# Reading an antibody interface on a UPF0102 protein

A lysine near the end of a helix marks the site considered here, on the UPF0102 protein ED559_09600 from Phycisphaerales. The site also takes in neighbouring strands and loops, and the binder is an antibody Fv. All structures and binding outcomes are computational predictions, untested by experiment.

Target: MLRFLAKDSSVGARGERTAARWLKKQGYRVMGRNVRVGVGEADIVCLAPDKKTIVIVEVKARIALKQDGPRPERNVGCRKQQKLRSVARSVARKLDLEDRPLRIDVVGIEFIENQRKPVVRHHPSAVSG

Starting Fv: VH: EVQLVESGGGLVQPGGSLRLSCAASGFTFSNLGMHWVRQAPGKGLEWVAYIADLFGITSYADSVKGRFTISADTSKNTAYLQMNSLRAEDTAVYYCARDDSDDIFTSNLYYWGQGTLVTVSS VL: DIQMTQSPSSLSASVGDRVTITCRASQSIDNELAWYQQKPGKAPKLLIYSASSLQSGVPSRFSGSRSGTDFTLTISSLQPEDFATYYCQQYERNRWTFGQGTKVEIK

Predicted structure:
Amino acid sequence: MLRFLAKDSSVGARGERTAARWLKKQGYRVMGRNVRVGVGEADIVCLAPDKKTIVIVEVKARIALKQDGPRPERNVGCRKQQKLRSVARSVARKLDLEDRPLRIDVVGIEFIENQRKPVVRHHPSAVSG
Amino acid sequence: EVQLVESGGGLVQPGGSLRLSCAASGFTFSNLGMHWVRQAPGKGLEWVAYIADLFGITSYADSVKGRFTISADTSKNTAYLQMNSLRAEDTAVYYCARDDSDDIFTSNLYYWGQGTLVTVSS
Amino acid sequence: DIQMTQSPSSLSASVGDRVTITCRASQSIDNELAWYQQKPGKAPKLLIYSASSLQSGVPSRFSGSRSGTDFTLTISSLQPEDFATYYCQQYERNRWTFGQGTKVEIK
Repeated sequence: MLRFLAKDSSVGARGERTAARWLKKQGYRVMGRNVRVGVGEADIVCLAPDKKTIVIVEVKARIALKQDGPRPERNVGCRKQQKLRSVARSVARKLDLEDRPLRIDVVGIEFIENQRKPVVRHHPSAVSG
Repeated sequence: EVQLVESGGGLVQPGGSLRLSCAASGFTFSNLGMHWVRQAPGKGLEWVAYIADLFGITSYADSVKGRFTISADTSKNTAYLQMNSLRAEDTAVYYCARDDSDDIFTSNLYYWGQGTLVTVSS
Repeated sequence: DIQMTQSPSSLSASVGDRVTITCRASQSIDNELAWYQQKPGKAPKLLIYSASSLQSGVPSRFSGSRSGTDFTLTISSLQPEDFATYYCQQYERNRWTFGQGTKVEIK
């Protein structure tokens, strides 16, 4: 029986925690998770290793039997991209950091059954604008 | 158990300088995030400055921008407010304050110091 | 910047009275508003966060509510220790602003 993945805190929360830990290992500094702004929310907000760029991270996670199916982070639709751009601008305004470089990344997480380490794919600047 | 202790206040002439310190103890937060809030005698609260040093973030009220500089020394768990070109209207009790979280988006001020008085007078 | 307009600037009340203080934001701040109590010579004390969430250790006679950009602090039955000045503060942005304060005095 396939698990319902939308809004399920076990998979989504695990994915976000995994992405945050992975980003920290890559030199990112996490400012907040599940950040709500008036126009929506961001899964992770962090500072890039350059210590200047504010990064909004969209996390896509799923559980898989093996690593040969569709990637969870495949094309983010146009409507979702527009939402992420609006969220990113609102985050910058909220932080009073509108003069900082702003970037929107996507991180894909696959939890492969019978594997300890998930597959992590980081797509910097996956959403332009 | 969490304590914030301000120091460095005193009497100073207009145009002078003063450095305030806010020593933090009793918490395990990884981000030394700190606000300075001031209160002129008989007046309300005014936010002055904010630092989240882990993230390279500083912010200032328009009334102090260019004259005041906030900084932090995480090895000493201490935030500083360097106040230059002081004016009579800077006379106030200066508090340091912060929330009880490393998440910089939940900035309601839970912890407060006792305040330190700065008097700018000829 | 987001302006917080607090009213009244002062009020007189007796022990046992219901007291209501309002704060209006000049633009939407969602529920990112806090209420503080301050007694003379002391640092402010956080009472309410997220517009309506009571801080741990604060008596249940204090409550907060929101209607759009209007926020209300209510003390259901005023006690002698509640005579103080009350401030609202928005934290929707990293340019924090306080209301001007409401002094609650003994009648």

Numbering is sequential along each chain. Binder residues are labelled VH or VL, and unlabelled residues belong to the target. Each variant is built on and compared with the template, the best design so far.

## 1. VH F105Q

VH Phe105, in CDR-H3, lies against Met31, Gly32, Val35, Val45, Val91, Lys94 and Leu95. The predicted affinity conferred by F105Q trails that of the template.

Glutamine keeps only the contact with Val35. A flexible, polar amide is probably a poor substitute for a broad ring on this largely nonpolar surface between strands and helix.

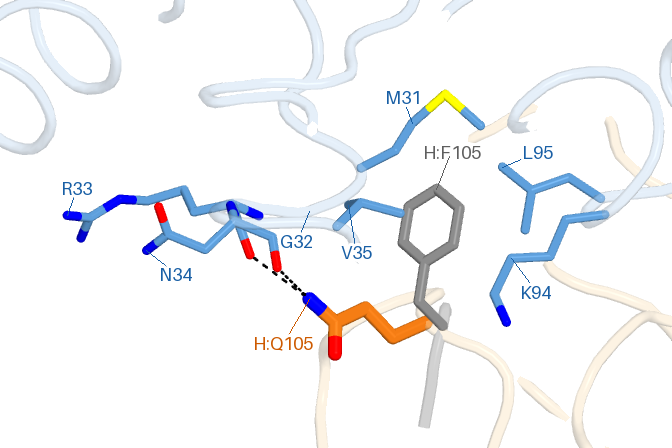
VH F105Q near Met31, Val35, Lys94 and Leu95, with the old side chain gray, the new one orange and target residues blue. The close-ups each come from a single predicted structure, whose polar contacts are dashed; some don't hold up in repeat predictions, and the text doesn't count them.

## 2. VH I57T

VH Ile57, in CDR-H2, rests against Leu97. Predicted affinity following I57T, with the template as reference, decreases sharply.

The variant has no reliable modelled position on the target. Threonine keeps the branched shape but is shorter and polar, which suggests that the hydrophobic contact with Leu97 matters.

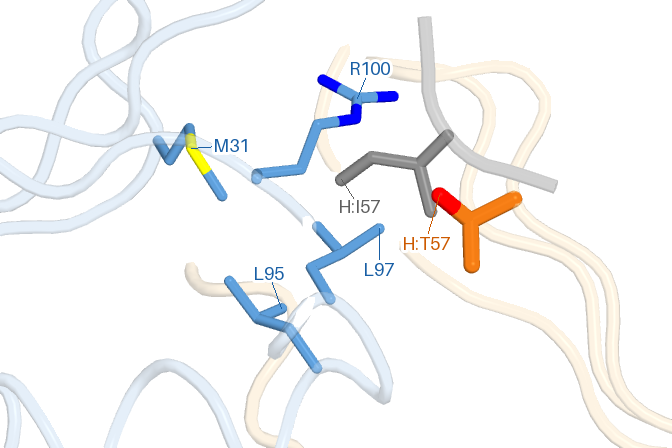
VH I57T with Met31, Leu95, Leu97 and Arg100.

## 3. VH D102E

VH Asp102 only grazes Met31. Introduced into the binder, D102E gives a predicted affinity that is roughly conserved.

Glutamate finds no lasting partner on the target. Lengthening a peripheral side chain while keeping its charge seems to matter little, and the template stays.

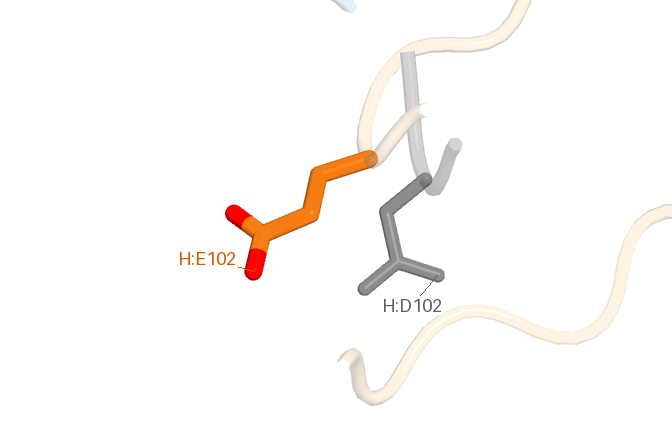
VH D102E, with no target residue near enough to draw.

## 4. VH L54W/I104W

VH Leu54 touches Arg29 and hydrogen-bonds to it through its own backbone. VH Ile104 contacts Met31 and Leu95 and makes a backbone-to-backbone hydrogen bond with Met31. The predicted affinity conferred by L54W/I104W falls far below that of the template.

No dependable binding arrangement emerges. The bulky indoles may crowd the interface, but either mutation could be responsible.

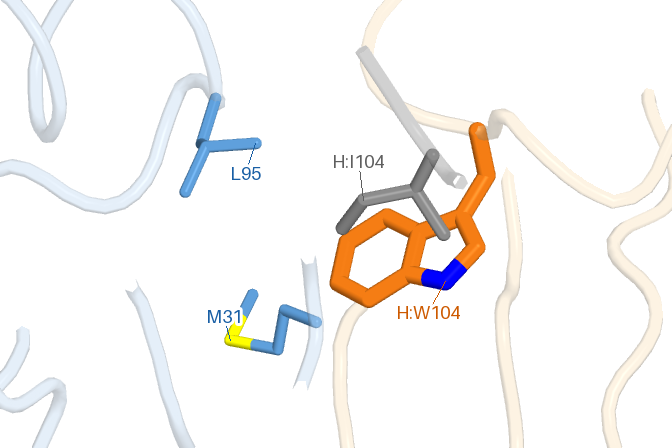
VH I104W with Met31 and Leu95.

## 5. VH F55Q

VH Phe55 covers Arg29, Val30, Met31 and Leu47 on the target's strands. With F55Q, predicted affinity decreases steeply relative to the template.

The Fv can no longer be placed with confidence. This patch probably needs a nonpolar partner, since burying an amide costs hydration that a greasy surface cannot repay.

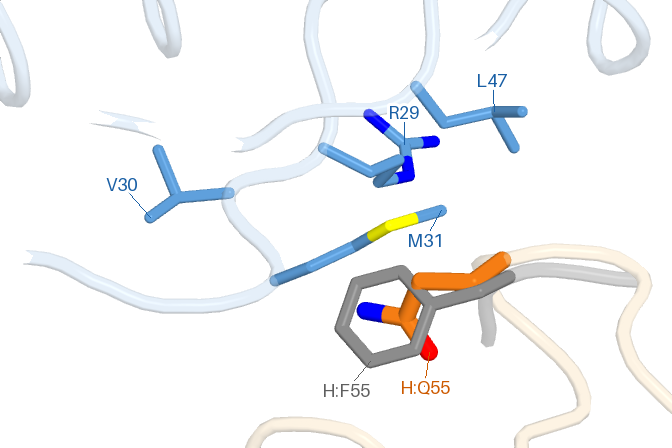
VH F55Q with Arg29, Val30, Met31 and Leu47.

## 6. VH F55E/D103V

VH Phe55 is replaced again, along with VH Asp103, which brushes Met31, Gly32 and Arg33. F55E/D103V gives a predicted affinity that is severely compromised.

The modelled placement is again uncertain. A carboxylate might seem to suit Arg29, but it would also face Met31 and Leu47. That mismatch fits the glutamine result, although D103V may contribute.

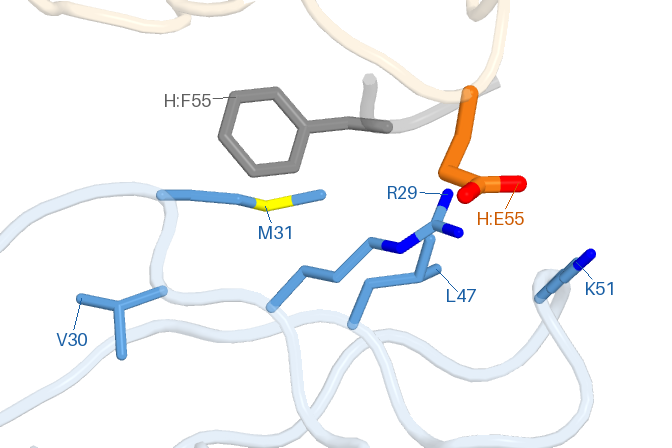
VH F55E, laid onto the earlier design's pose, with Arg29, Val30, Met31, Leu47 and Lys51.

## 7. VH L54I/F55W

VH Leu54 and VH Phe55 both meet Arg29, with the ring extending across Val30 and Met31 to Leu47. The predicted affinity conferred by L54I/F55W trails the template's.

VH Ile54 keeps the backbone bond to Arg29 but loses the packing. VH Trp55 retains Arg29, Val30 and Met31 and hydrogen-bonds to the Val30 backbone, yet leaves Leu47. The bond from VH Ile104 to Met31 also disappears. Together the new shapes appear to fit the strands less well, despite the added hydrogen bond.

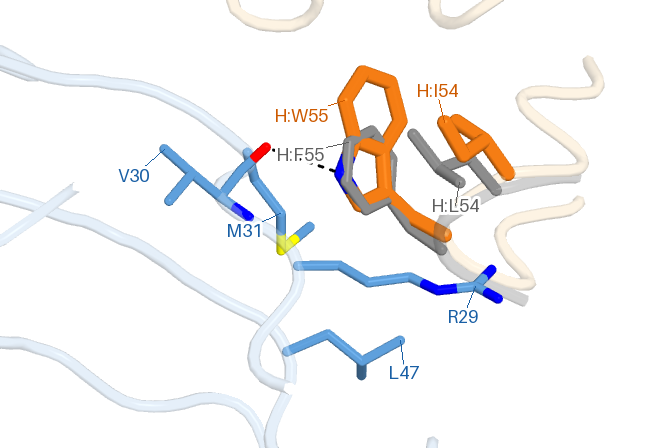
VH L54I/F55W with Arg29, Val30, Met31 and Leu47.

## 8. VH F55V/VL N94H

VH Phe55 sits on the strand patch. VL Asn94, in CDR-L3, contacts Lys94 and Leu95, pairs backbones with the former and hydrogen-bonds to the backbone of the latter. Following F55V/N94H, predicted affinity is approximately maintained, so the template stands.

VH Val55 touches only Leu47, while VL His94 keeps the backbone pairing and meets Asp96. VL Asp30 gains contact with Gly38 and VL Trp96 with Leu95, but VH Gly56 loses Arg100 and VH Phe105 loses Gly32. Nonpolar character may matter more than aromaticity at VH 55, though the VL gains could mask a cost.

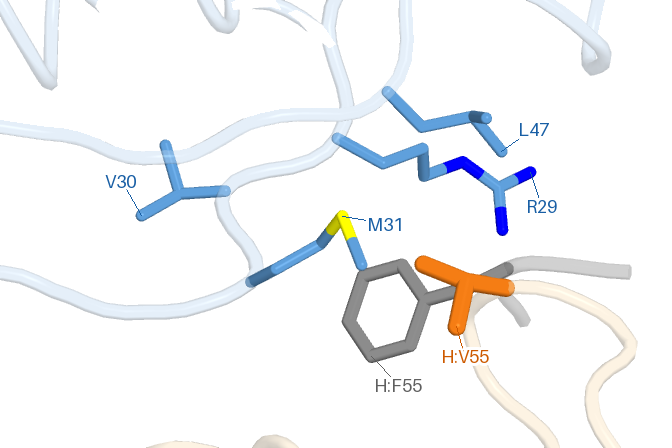
VH F55V with Arg29, Val30, Met31 and Leu47.

## 9. VH G56N/D103A

VH Gly56 hydrogen-bonds to Arg100 through its backbone, and VH Asp103 skims Met31, Gly32 and Arg33. G56N/D103A gives a predicted affinity that is heavily compromised.

No trustworthy pose results. Asparagine may disturb CDR-H2, or removing the aspartate may unsettle CDR-H3; this pair cannot separate the two.

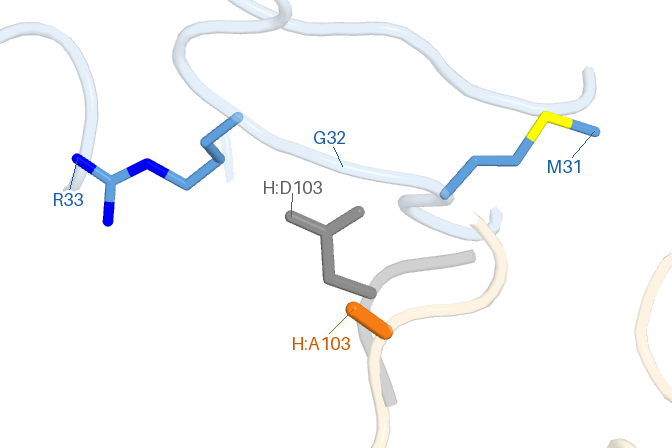
VH D103A, laid onto the earlier design's pose, with Met31, Gly32 and Arg33.

## 10. VH L54Y/G56S

VH Leu54 engages Arg29, and the VH Gly56 backbone engages Arg100. The predicted affinity conferred by L54Y/G56S exceeds that of the template, and this variant takes its place.

Both backbone bonds survive, although the one between VH Ile104 and Met31 is lost. VH Tyr54 lies against Arg29, and VH Ser56 adds a hydrogen bond to the Lys51 backbone. Aromatic rings pair well with arginine, and serine supplies a hydroxyl with little bulk, so either could help.

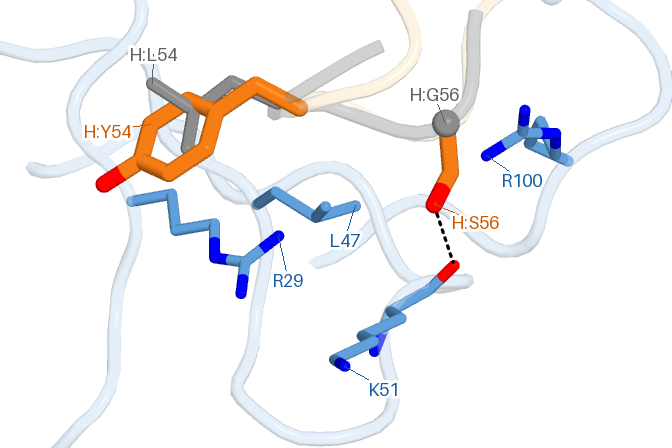
VH L54Y/G56S with Arg29, Leu47, Lys51 and Arg100.

## 11. VH Y54E/VL E92R

VH Tyr54 leans on Arg29, while VL Glu92 offers a backbone hydrogen bond to Lys94. After Y54E/E92R, predicted affinity decreases relative to the template.

Both positions keep their backbone bonds, and VH Phe105 and VL Tyr91 gain backbone bonds to Lys94. However, VH Glu54 neither packs against Arg29 nor forms a salt bridge with it. That lost packing, or the added positive charge near Lys94, may outweigh the gains.

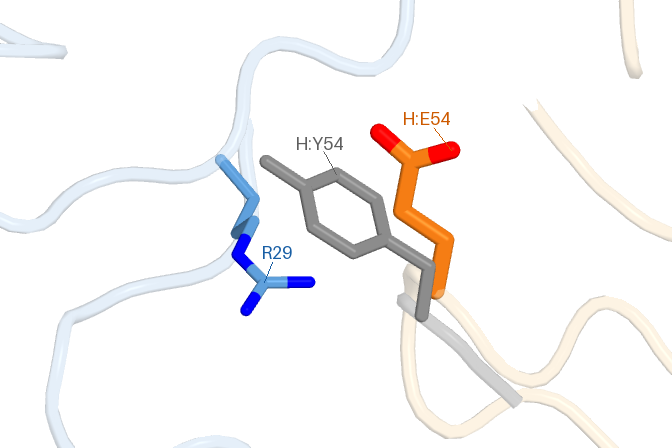
VH Y54E with Arg29.

## 12. VH Y54F/VL R93W

VH Tyr54 contacts Arg29, and VL Arg93 contacts the target's own Arg93. Y54F/R93W gives a predicted affinity that is greatly compromised.

VH Phe54 preserves the Arg29 interactions, and VL Trp93 touches Arg93 and Lys94. Nearby, VL Glu32 loses its salt bridge to Lys94, VL Asn94 leaves Leu95, and VL Arg95 leaves Asp96. This pattern suggests that tryptophan displaces the VL loops, without excluding a role for the missing tyrosine hydroxyl.

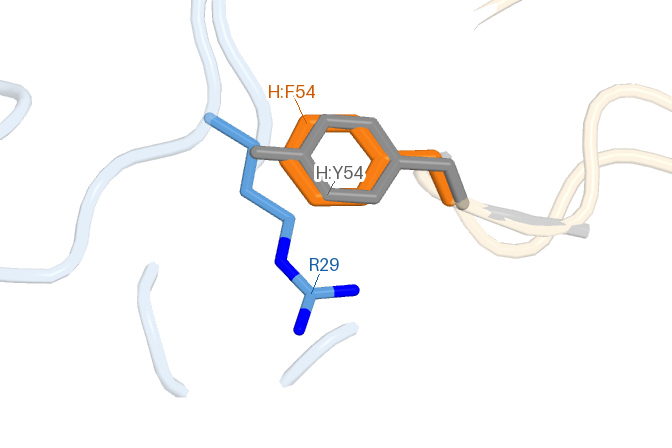
VH Y54F with Arg29.

## 13. VH L109R

VH Leu109, in CDR-H3, has no persistent contact with the target. The predicted affinity conferred by L109R exceeds the template's, making this the new template.

Arginine has no persistent contact either, so the interface contacts do not explain the gain. An indirect effect on this acidic loop's conformation or charge is possible.

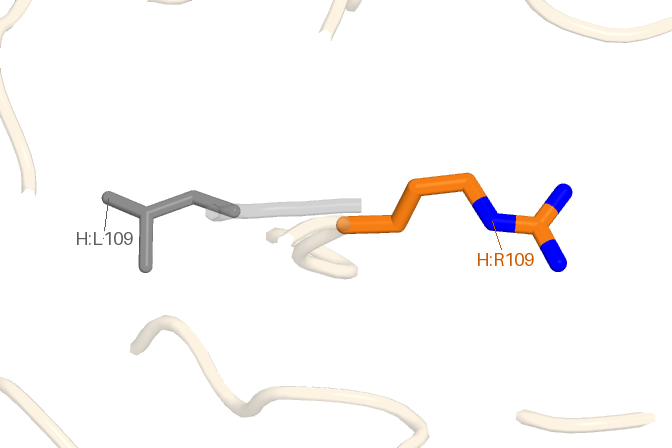
VH L109R, with the old binder laid onto the new pose and no target residue close enough to draw.

## 14. VH D103N/VL R93I

VH Asp103 grazes Met31 and Gly32. VL Arg93 touches Arg93 and Lys94, bringing like charges close together. With D103N/R93I, predicted affinity is essentially maintained, and the template is kept.

VH Asn103 remains marginal, now also brushing Arg33. VL Ile93 keeps the packing without the charge, but the salt bridge from VL Glu32 to Lys94 disappears. Relief of repulsion and loss of attraction may cancel.

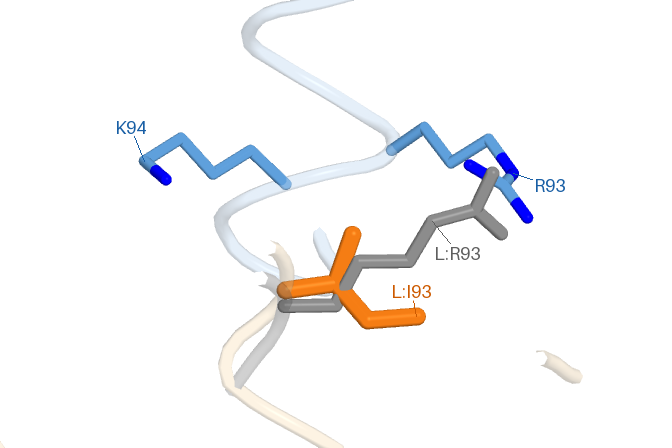
VL R93I with the target's Arg93 and Lys94.

## 15. VH S107G/VL N94V

VH Ser107 makes no regular target contact, while VL Asn94 pairs backbones with Lys94 and touches Leu95. S107G/N94V gives a predicted affinity that is improved, and both mutations are kept.

VL Val94 retains the same interactions, and VH Gly107 stays off the target. Valine may suit Leu95 better, or glycine may ease the shape of CDR-H3, but the unchanged contacts do not settle the cause.

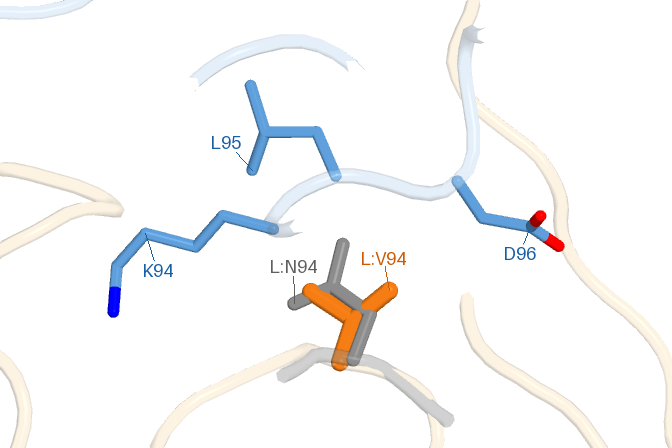
VL N94V with Lys94, Leu95 and Asp96.

## What the target asks of a binder

The best design carries VH L54Y/G56S/S107G/L109R and VL N94V. Its interface is modelled with confidence, and its predicted affinity is far above that of the starting Fv.

Final Fv: VH: EVQLVESGGGLVQPGGSLRLSCAASGFTFSNLGMHWVRQAPGKGLEWVAYIADYFSITSYADSVKGRFTISADTSKNTAYLQMNSLRAEDTAVYYCARDDSDDIFTGNRYYWGQGTLVTVSS VL: DIQMTQSPSSLSASVGDRVTITCRASQSIDNELAWYQQKPGKAPKLLIYSASSLQSGVPSRFSGSRSGTDFTLTISSLQPEDFATYYCQQYERVRWTFGQGTKVEIK

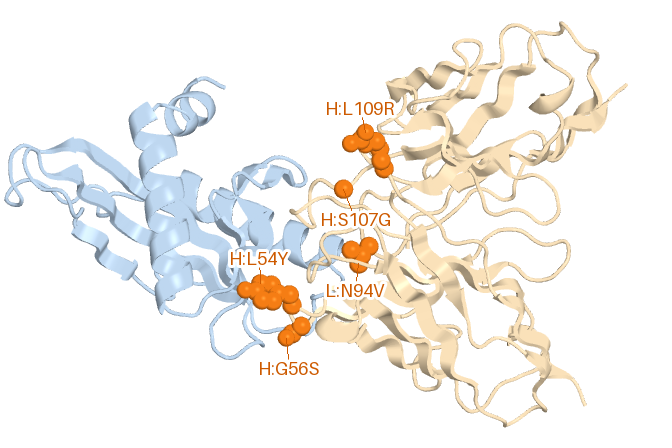
The final complex, with the target pale blue, the binder pale orange and side chains that differ from the start as orange spheres.

The predictions favor a hydrophobic centre: phenylalanine at VH 105 between strands and helix, a nonpolar residue at VH 55 over Val30 and Met31, and isoleucines at VH 57 against Leu97 and VH 104 against Met31 and Leu95. At the edge, they favor tyrosine at VH 54 on Arg29 together with serine at VH 56, whose backbone binds Arg100.

In the final model, Lys94 is held by a salt bridge from VL Glu32 and backbone bonds from VL Glu92 and VL Val94, the valine also touching Leu95. Asp96 takes a salt bridge from VL Arg95 and a hydrogen bond from VH Ser59. Away from the target, arginine at VH 109 is favored, as is glycine at VH 107 when paired with VL Val94.

The predictions argue against polar replacements at VH 55, 57 and 105. With less certainty, because these mutations come in pairs, they also discourage tryptophan at VH 54, 55 and 104 or VL 93, nonpolar residues at VH 103, and a positive charge at VL 92 beside Lys94.